# Reshaping a minibinder against a DUF1284 protein

The target is a DUF1284 domain-containing protein from an uncultured Tateyamaria species: MTVRLRAHHLLCVLTYVGKGYNSDFVFNLDGIASRLSDGEDVQIVEGPDDICAPLLERGDGHCLADRVRWRDRIAQGQVASALGCPVATGDTLTLGAVRLANLRSAYTTQRVSGACGGCQWRSLCATVAENGYRDVRLIAKSSTPTKCWET

The starting design is an 84-residue minibinder: NDNFFENMDEEEFREQISSLATVFINEEFEKYGPGVGFSEAFRAFLEVLRKDFGFDEDDEERLKIIKELFTILFIILRLRALNQ

Structure prediction before any mutation:
Amino acid sequence: MTVRLRAHHLLCVLTYVGKGYNSDFVFNLDGIASRLSDGEDVQIVEGPDDICAPLLERGDGHCLADRVRWRDRIAQGQVASALGCPVATGDTLTLGAVRLANLRSAYTTQRVSGACGGCQWRSLCATVAENGYRDVRLIAKSSTPTKCWET
Amino acid sequence: NDNFFENMDEEEFREQISSLATVFINEEFEKYGPGVGFSEAFRAFLEVLRKDFGFDEDDEERLKIIKELFTILFIILRLRALNQ
């Protein structure tokens, strides 16, 4: 199986510590974090993704807003620059230990911060980064590097 | 509707405008080529900010910042597009 993520949610999973909009959202994102920690691939999608699913089932259309699509397009550019790999719609990638470390470094140094504008969780995520990502739920269980991560 | 930028300080506002303008300009160049005129591109960008982000066009100080950032990015990104 492949986790379907819109581009700016790549940043959300980096700092996820088990907090979110409601218990259904948190339950779902815990499952996603576990799958990614086990090495499951990500497919980059447009529009609502696997993280959005509980919110859409409740009729919350925030994931469909034009602002969110702009955030995704910003994230595609900034994350691709940070990884040295394309992050386009339809691309598949693995969040192994090296890529996670590179993305977390980019988040800490604000190289990908344009994608996080307007996020209600930005203050919490900044605190997680300042803490060195100590309590995050996404932790790579395999450390085998890939050549795509060389920058 | 609501102004997405209303409570941002200047540093965050500049960061967000730069990020949005970069995406917008690159997409314009992909669609229409790097020959797109500055005035047409800038007017279209302002419409995106108004429509999708609730930008207040009567905010003259912020409009000046937007034009400054867009102009610099337009020049830089056009040169990159022409060199490819």

The site has two parts. A target helix presents Trp70 and Ile74 among the charged Asp66, Arg67 and Arg73. Beside it, a glycine-rich loop containing Gly114, Gly117 and Gly118 leads to Arg122. The binder meets this surface mainly with its first two helices, gathering Leu20, Val23, Phe24, Val48 and Phe53 around the target's tryptophan.

Nothing here is measured in a lab: the structures are predicted, and each effect is judged from a computed assessment of the interface. Each candidate is compared with the baseline, the best design so far.

## Asp2 to Ile and Val23 to Ala

With Asp2 to Ile in the binder's opening loop and Val23 to Ala in helix 1, predicted affinity is lower. Asp2's backbone hydrogen bond to target Arg67 disappears, as do hydrogen bonds from binder Glu15 and Asp52 to target Ser113 and Arg67. Ala23 still touches target Trp70, Arg73 and Ile74, though with less bulk than valine. Either replacement could be responsible, and neither is kept.

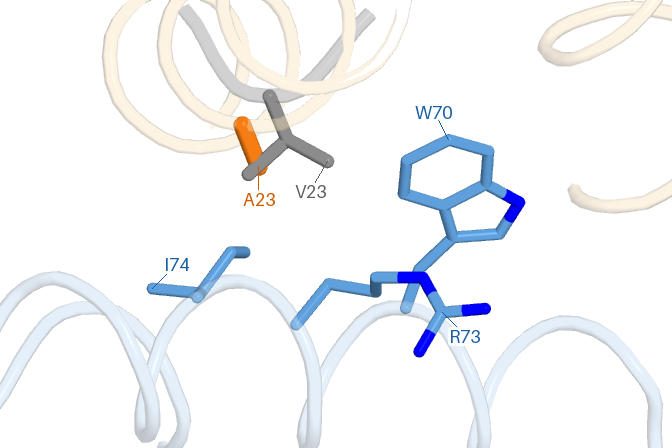
Val23 to Ala, with the old side chain gray, the new one orange, and target Trp70, Arg73 and Ile74 blue. Dashes in these pictures mark polar contacts in a single prediction; a bond that most other predictions lack is treated as absent in the text.

## Glu27 to Ser

Changing Glu27 to Ser in helix 1 is predicted to be very harmful. The glutamate lies against target Arg73 and forms a salt bridge with it. Serine is short and uncharged, so losing that pairing is a possible cause, but the candidate cannot be placed reliably on the target, leaving the reason uncertain.

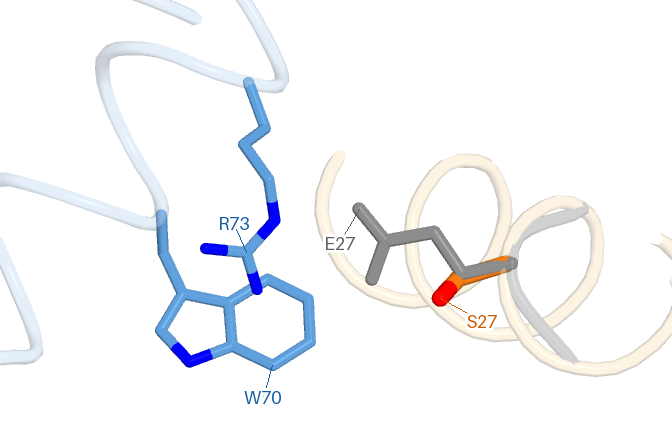
Glu27 to Ser, laid onto the earlier design's pose beside target Trp70 and Arg73.

## Ile66 to Val and Arg80 to Lys

Together, Ile66 to Val and Arg80 to Lys leave predicted affinity about the same. Both are conservative replacements in helix 3, and neither position has a lasting contact with the target before or after. The starting design remains the baseline.

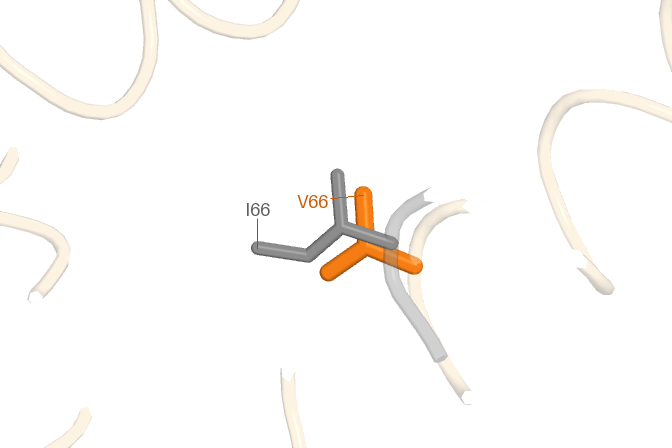
Ile66 to Val, with no target residue near enough to draw.

## Leu20 to Ile and Lys64 to Arg

This candidate combines Leu20 to Ile in helix 1 with Lys64 to Arg in helix 3, and the modelled interface improves. Isoleucine, which branches closer to the backbone, keeps leucine's contact with target Trp70 but loses Ile74. Binder Glu27 also stops resting against target Arg73, while position 64 engages the target in neither form. These contacts do not explain the gain. Both replacements enter the baseline.

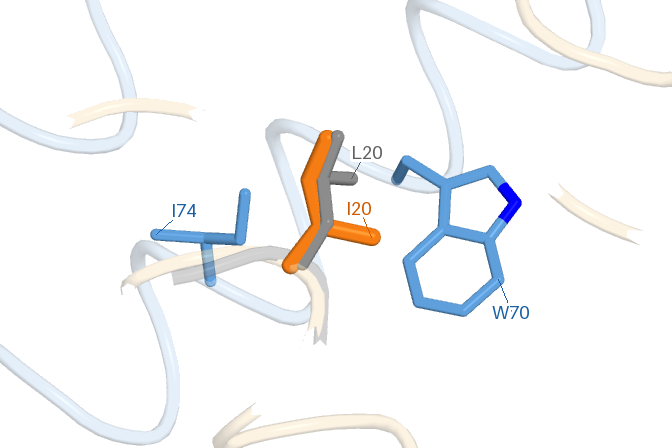
Leu20 to Ile beside target Trp70 and Ile74.

## Gln16 to Phe

Predicted affinity is higher with Gln16 to Phe in helix 1. Glutamine hydrogen-bonds to the backbone of target Gly114 and touches Gly117, and phenylalanine keeps only the Gly117 contact. Glycine leaves the backbone exposed, which may suit a flat aromatic ring.

Nearby, binder Glu12 gains a hydrogen bond to the backbone of target Gly118, while binder Asp2, Phe4 and Glu15 lose their respective contacts with target Arg67, Gly117 and Ser113. Phe16 is carried forward.

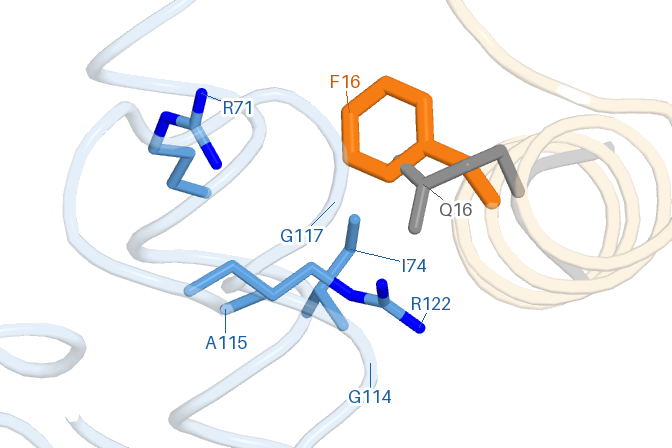
Gln16 to Phe among target residues including Ile74, Gly114, Gly117 and Arg122.

## Glu15 to Gln

Glu15 to Gln, also in helix 1, is predicted to be harmless but brings no gain. The neutral amide trades a salt bridge with target Arg122 for a hydrogen bond to target Gln110. The new bond may compensate, or the charge may matter little with binder Glu12 also paired to Arg122. The baseline keeps Glu15.

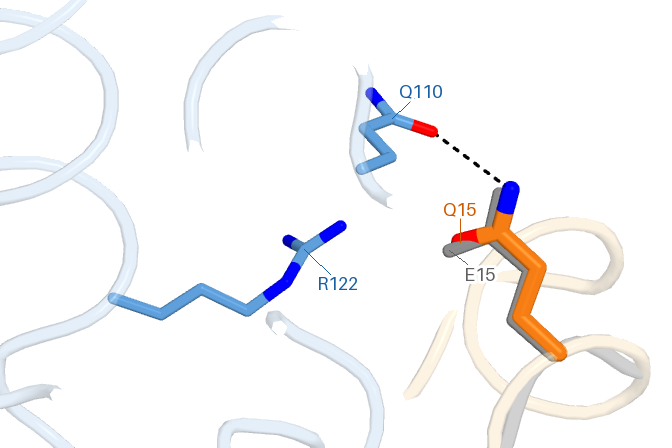
Glu15 to Gln with target Gln110 and Arg122.

## Ile20 to Leu

Returning Ile20 to Leu makes little difference to predicted affinity. Leucine touches both Trp70 and Ile74 on the target, and binder Phe16 now reaches Ile74 too, so added contacts need not mean a better design. The two isomers seem interchangeable here, which cautions against crediting isoleucine alone for the earlier paired gain. Ile20 stays.

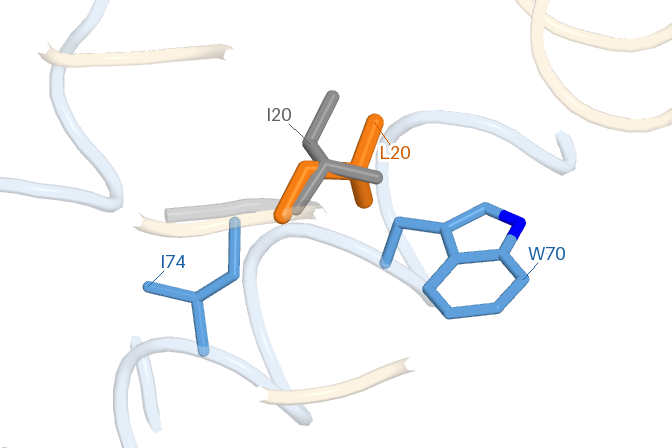
Ile20 to Leu next to target Trp70 and Ile74.

## Phe53 to Asn

The modelled interface deteriorates sharply with Phe53 to Asn in helix 2. In the baseline, the phenyl ring lies against target Arg67 and Trp70. With asparagine, no dependable bound arrangement emerges. A small polar amide probably cannot replace the broad nonpolar face that covers the tryptophan and the arginine's long side chain.

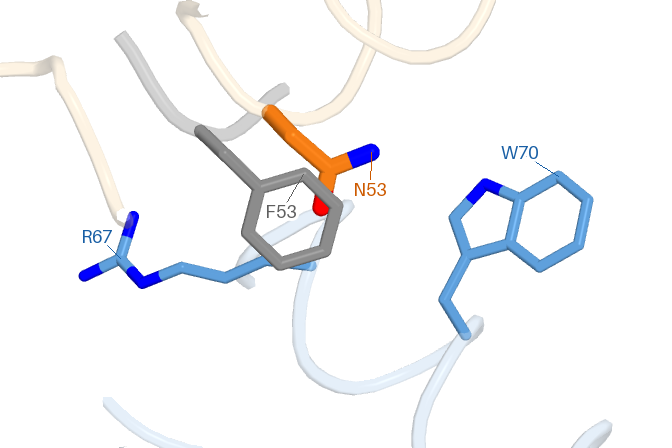
Phe53 to Asn with target Arg67 and Trp70.

## Asp9 to Glu

In the loop before helix 1, Asp9 to Glu is predicted to be helpful. The replacement preserves the negative charge and adds one methylene group. Neither residue contacts the target consistently, so the interface offers no direct explanation. Glu9 joins the baseline.

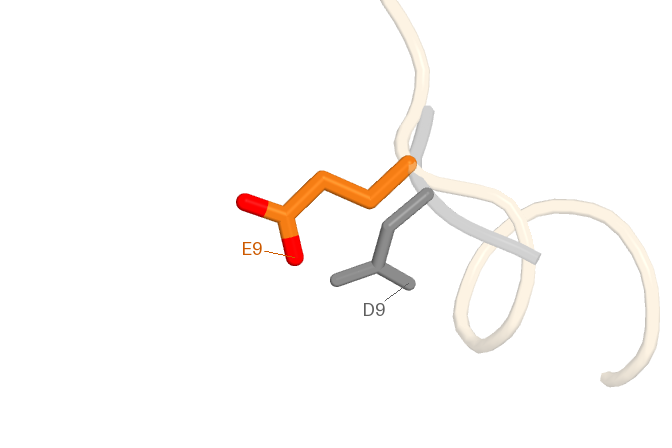
Asp9 to Glu, with no target residue close enough to show.

## Glu27 to Gly

Predicted affinity holds roughly steady with Glu27 to Gly. The salt bridge to target Arg73 vanishes and glycine supplies nothing in its place, so this baseline apparently does not need it. A missing salt bridge alone is therefore a poor explanation for the serine result. The baseline has changed since then, but the contacts do not settle why the outcomes differ. Glu27 is retained.

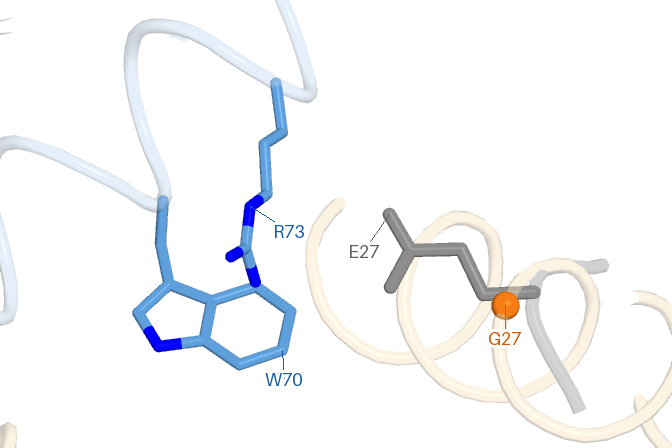
Glu27 to Gly near target Trp70 and Arg73.

## Phe16 to Lys

With Phe16 to Lys, predicted affinity is much lower. The ring that covers target Gly117 is gone, and the binder's position becomes too uncertain to read contacts from. Lysine brings a flexible chain and a positive charge to a region flanked by target Arg71 and Arg122, so repulsion may compound the lost packing.

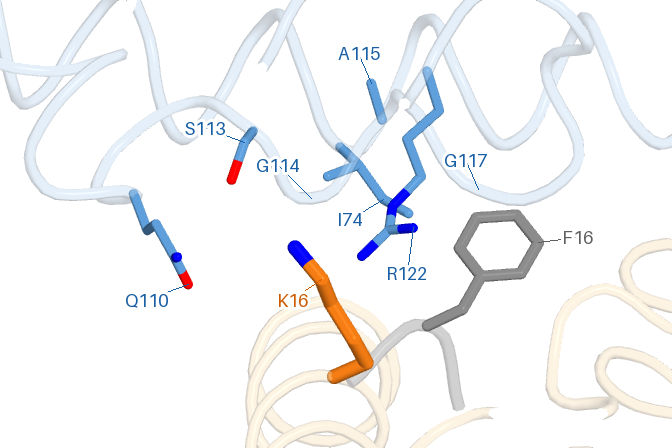
Phe16 to Lys amid target residues including Ile74, Gly114, Gly117 and Arg122.

## Ile20 to Thr

Ile20 to Thr is predicted to be harmful. Threonine still touches target Trp70, and binder Glu15 and Ser19 even gain hydrogen bonds to target Ser113 and Gln78. Threonine branches like isoleucine but is smaller and carries a hydroxyl. Since leucine serves about as well as isoleucine, nonpolar bulk seems to matter more here than branching.

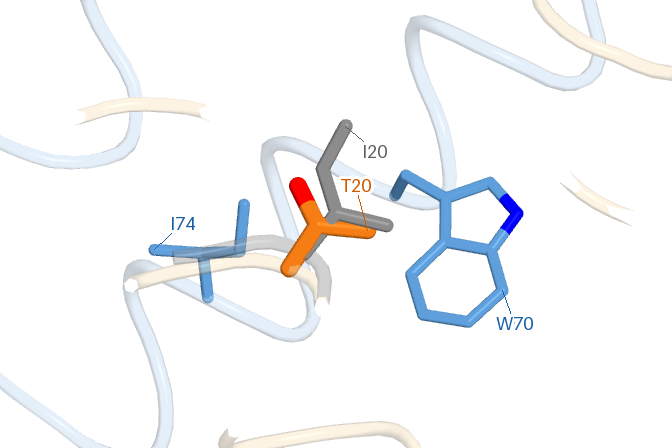
Ile20 to Thr alongside target Trp70 and Ile74.

## Met8 to Asn

When the opening loop takes Met8 to Asn, the modelled interface deteriorates badly. Methionine only grazes target Gly117 and Gly118, and asparagine makes no persistent contact. However, binder Glu12 also loses its packing and salt bridge with target Arg122. Methionine may help position the start of helix 1, a role its faint direct contact would not reveal.

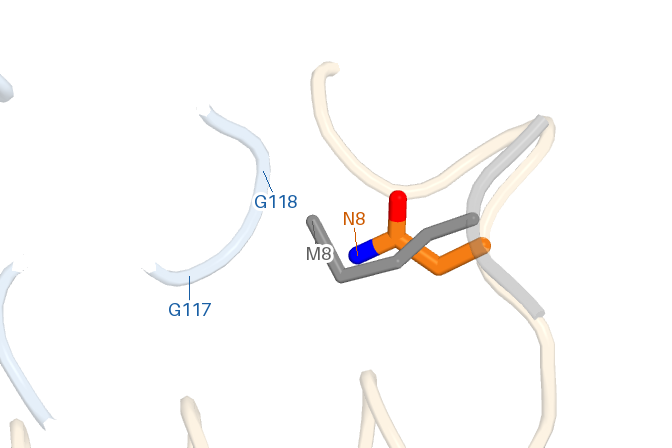
Met8 to Asn near target Gly117 and Gly118.

## Phe16 to Gln

Reverting Phe16 to Gln lowers predicted affinity. The hydrogen bond to target Gly114 returns, along with the earlier contacts of binder Asp2, Phe4 and Glu15, while binder Glu12 loses its packing against target Arg122. Both directions of this swap favor phenylalanine, suggesting that the arrangement with the ring is worth more than the recovered hydrogen bonds.

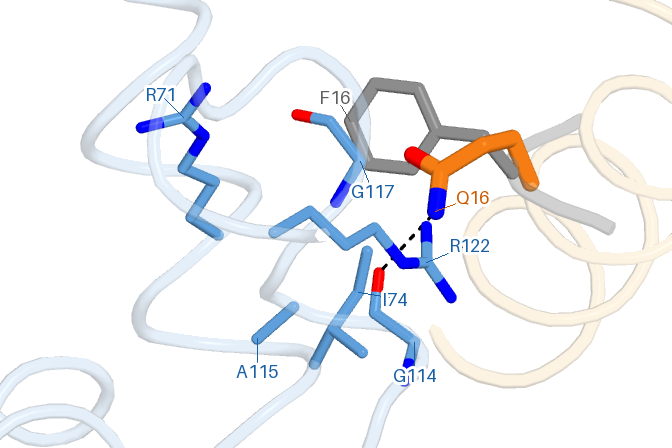
Phe16 to Gln with target residues including Gly114, Gly117 and Arg122.

## Glu12 to Arg and Asp52 to His

Pairing Glu12 to Arg in helix 1 with Asp52 to His in helix 2 is predicted to be severely harmful. No trustworthy complex emerges. In the baseline, Glu12 bonds to target Gly118 and Arg122, so arginine there would plausibly face repulsion. Asp52 sits close to the like-charged target Asp66 but also hydrogen-bonds to Trp70, so histidine could relieve one interaction while disturbing the other. The two effects cannot be separated, and neither replacement is kept.

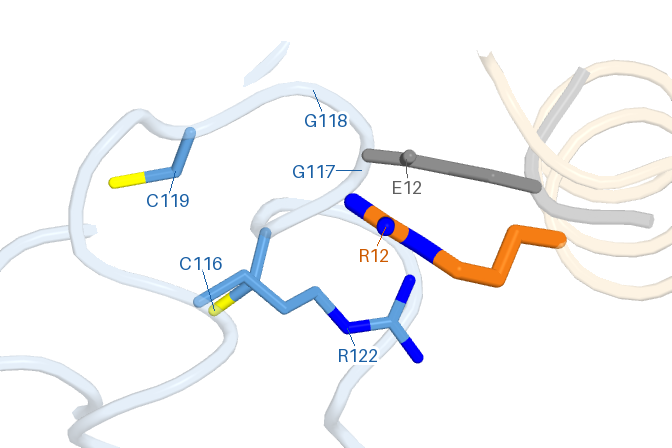
Glu12 to Arg beside target Cys116, Gly117, Gly118, Cys119 and Arg122.

## Val23 to Lys

Predicted affinity is far lower with Val23 to Lys in helix 1. Lysine still meets target Trp70 and Arg73 but loses valine's contact with Ile74. A positive charge probably fits poorly on this largely nonpolar patch, especially beside an arginine. Val23 stays.

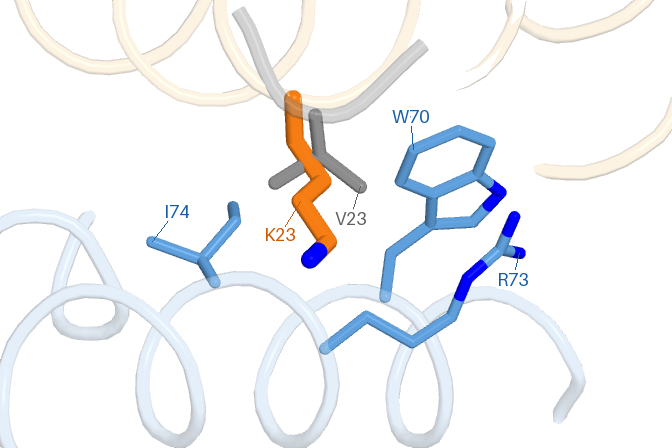
Val23 to Lys with target Trp70, Arg73 and Ile74.

## The final design

The best design carries Asp9 to Glu, Gln16 to Phe, Leu20 to Ile and Lys64 to Arg. Its interface is modelled with confidence, and its predicted affinity is far higher than the starting design's.

Final sequence: NDNFFENMEEEEFREFISSIATVFINEEFEKYGPGVGFSEAFRAFLEVLRKDFGFDEDDEERLRIIKELFTILFIILRLRALNQ

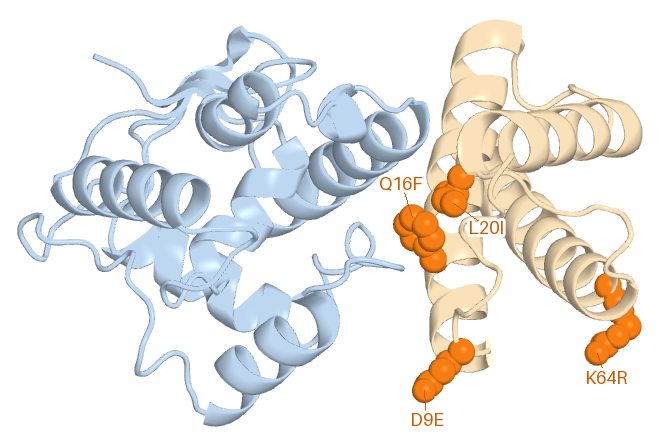
The whole final complex, with the target pale blue, the binder pale orange and the side chains that differ from the start as orange spheres.

## What this target wants from a binder

The predictions favor a nonpolar cluster around target Trp70 and Ile74: isoleucine or leucine at binder position 20, valine at 23 and phenylalanine at 53. Binder Phe24 and Val48 complete the cluster, though neither is tested. Small polar residues at 20 or 53 are disfavored.

At the target's glycine-rich loop, they favor phenylalanine at binder position 16, with methionine retained at 8. Binder Glu12 looks well matched to target Gly118 and Arg122, although no candidate changes it alone. Glutamate is preferred to aspartate at 9, for no evident reason.

Lysine at binder position 16 or 23 is best avoided, probably because the site is already rich in arginine. Yet the salt bridges are not all essential in these models: the binder tolerates glutamine at 15 and glycine at 27, though the large predicted loss with serine at 27 in the starting design calls for care there.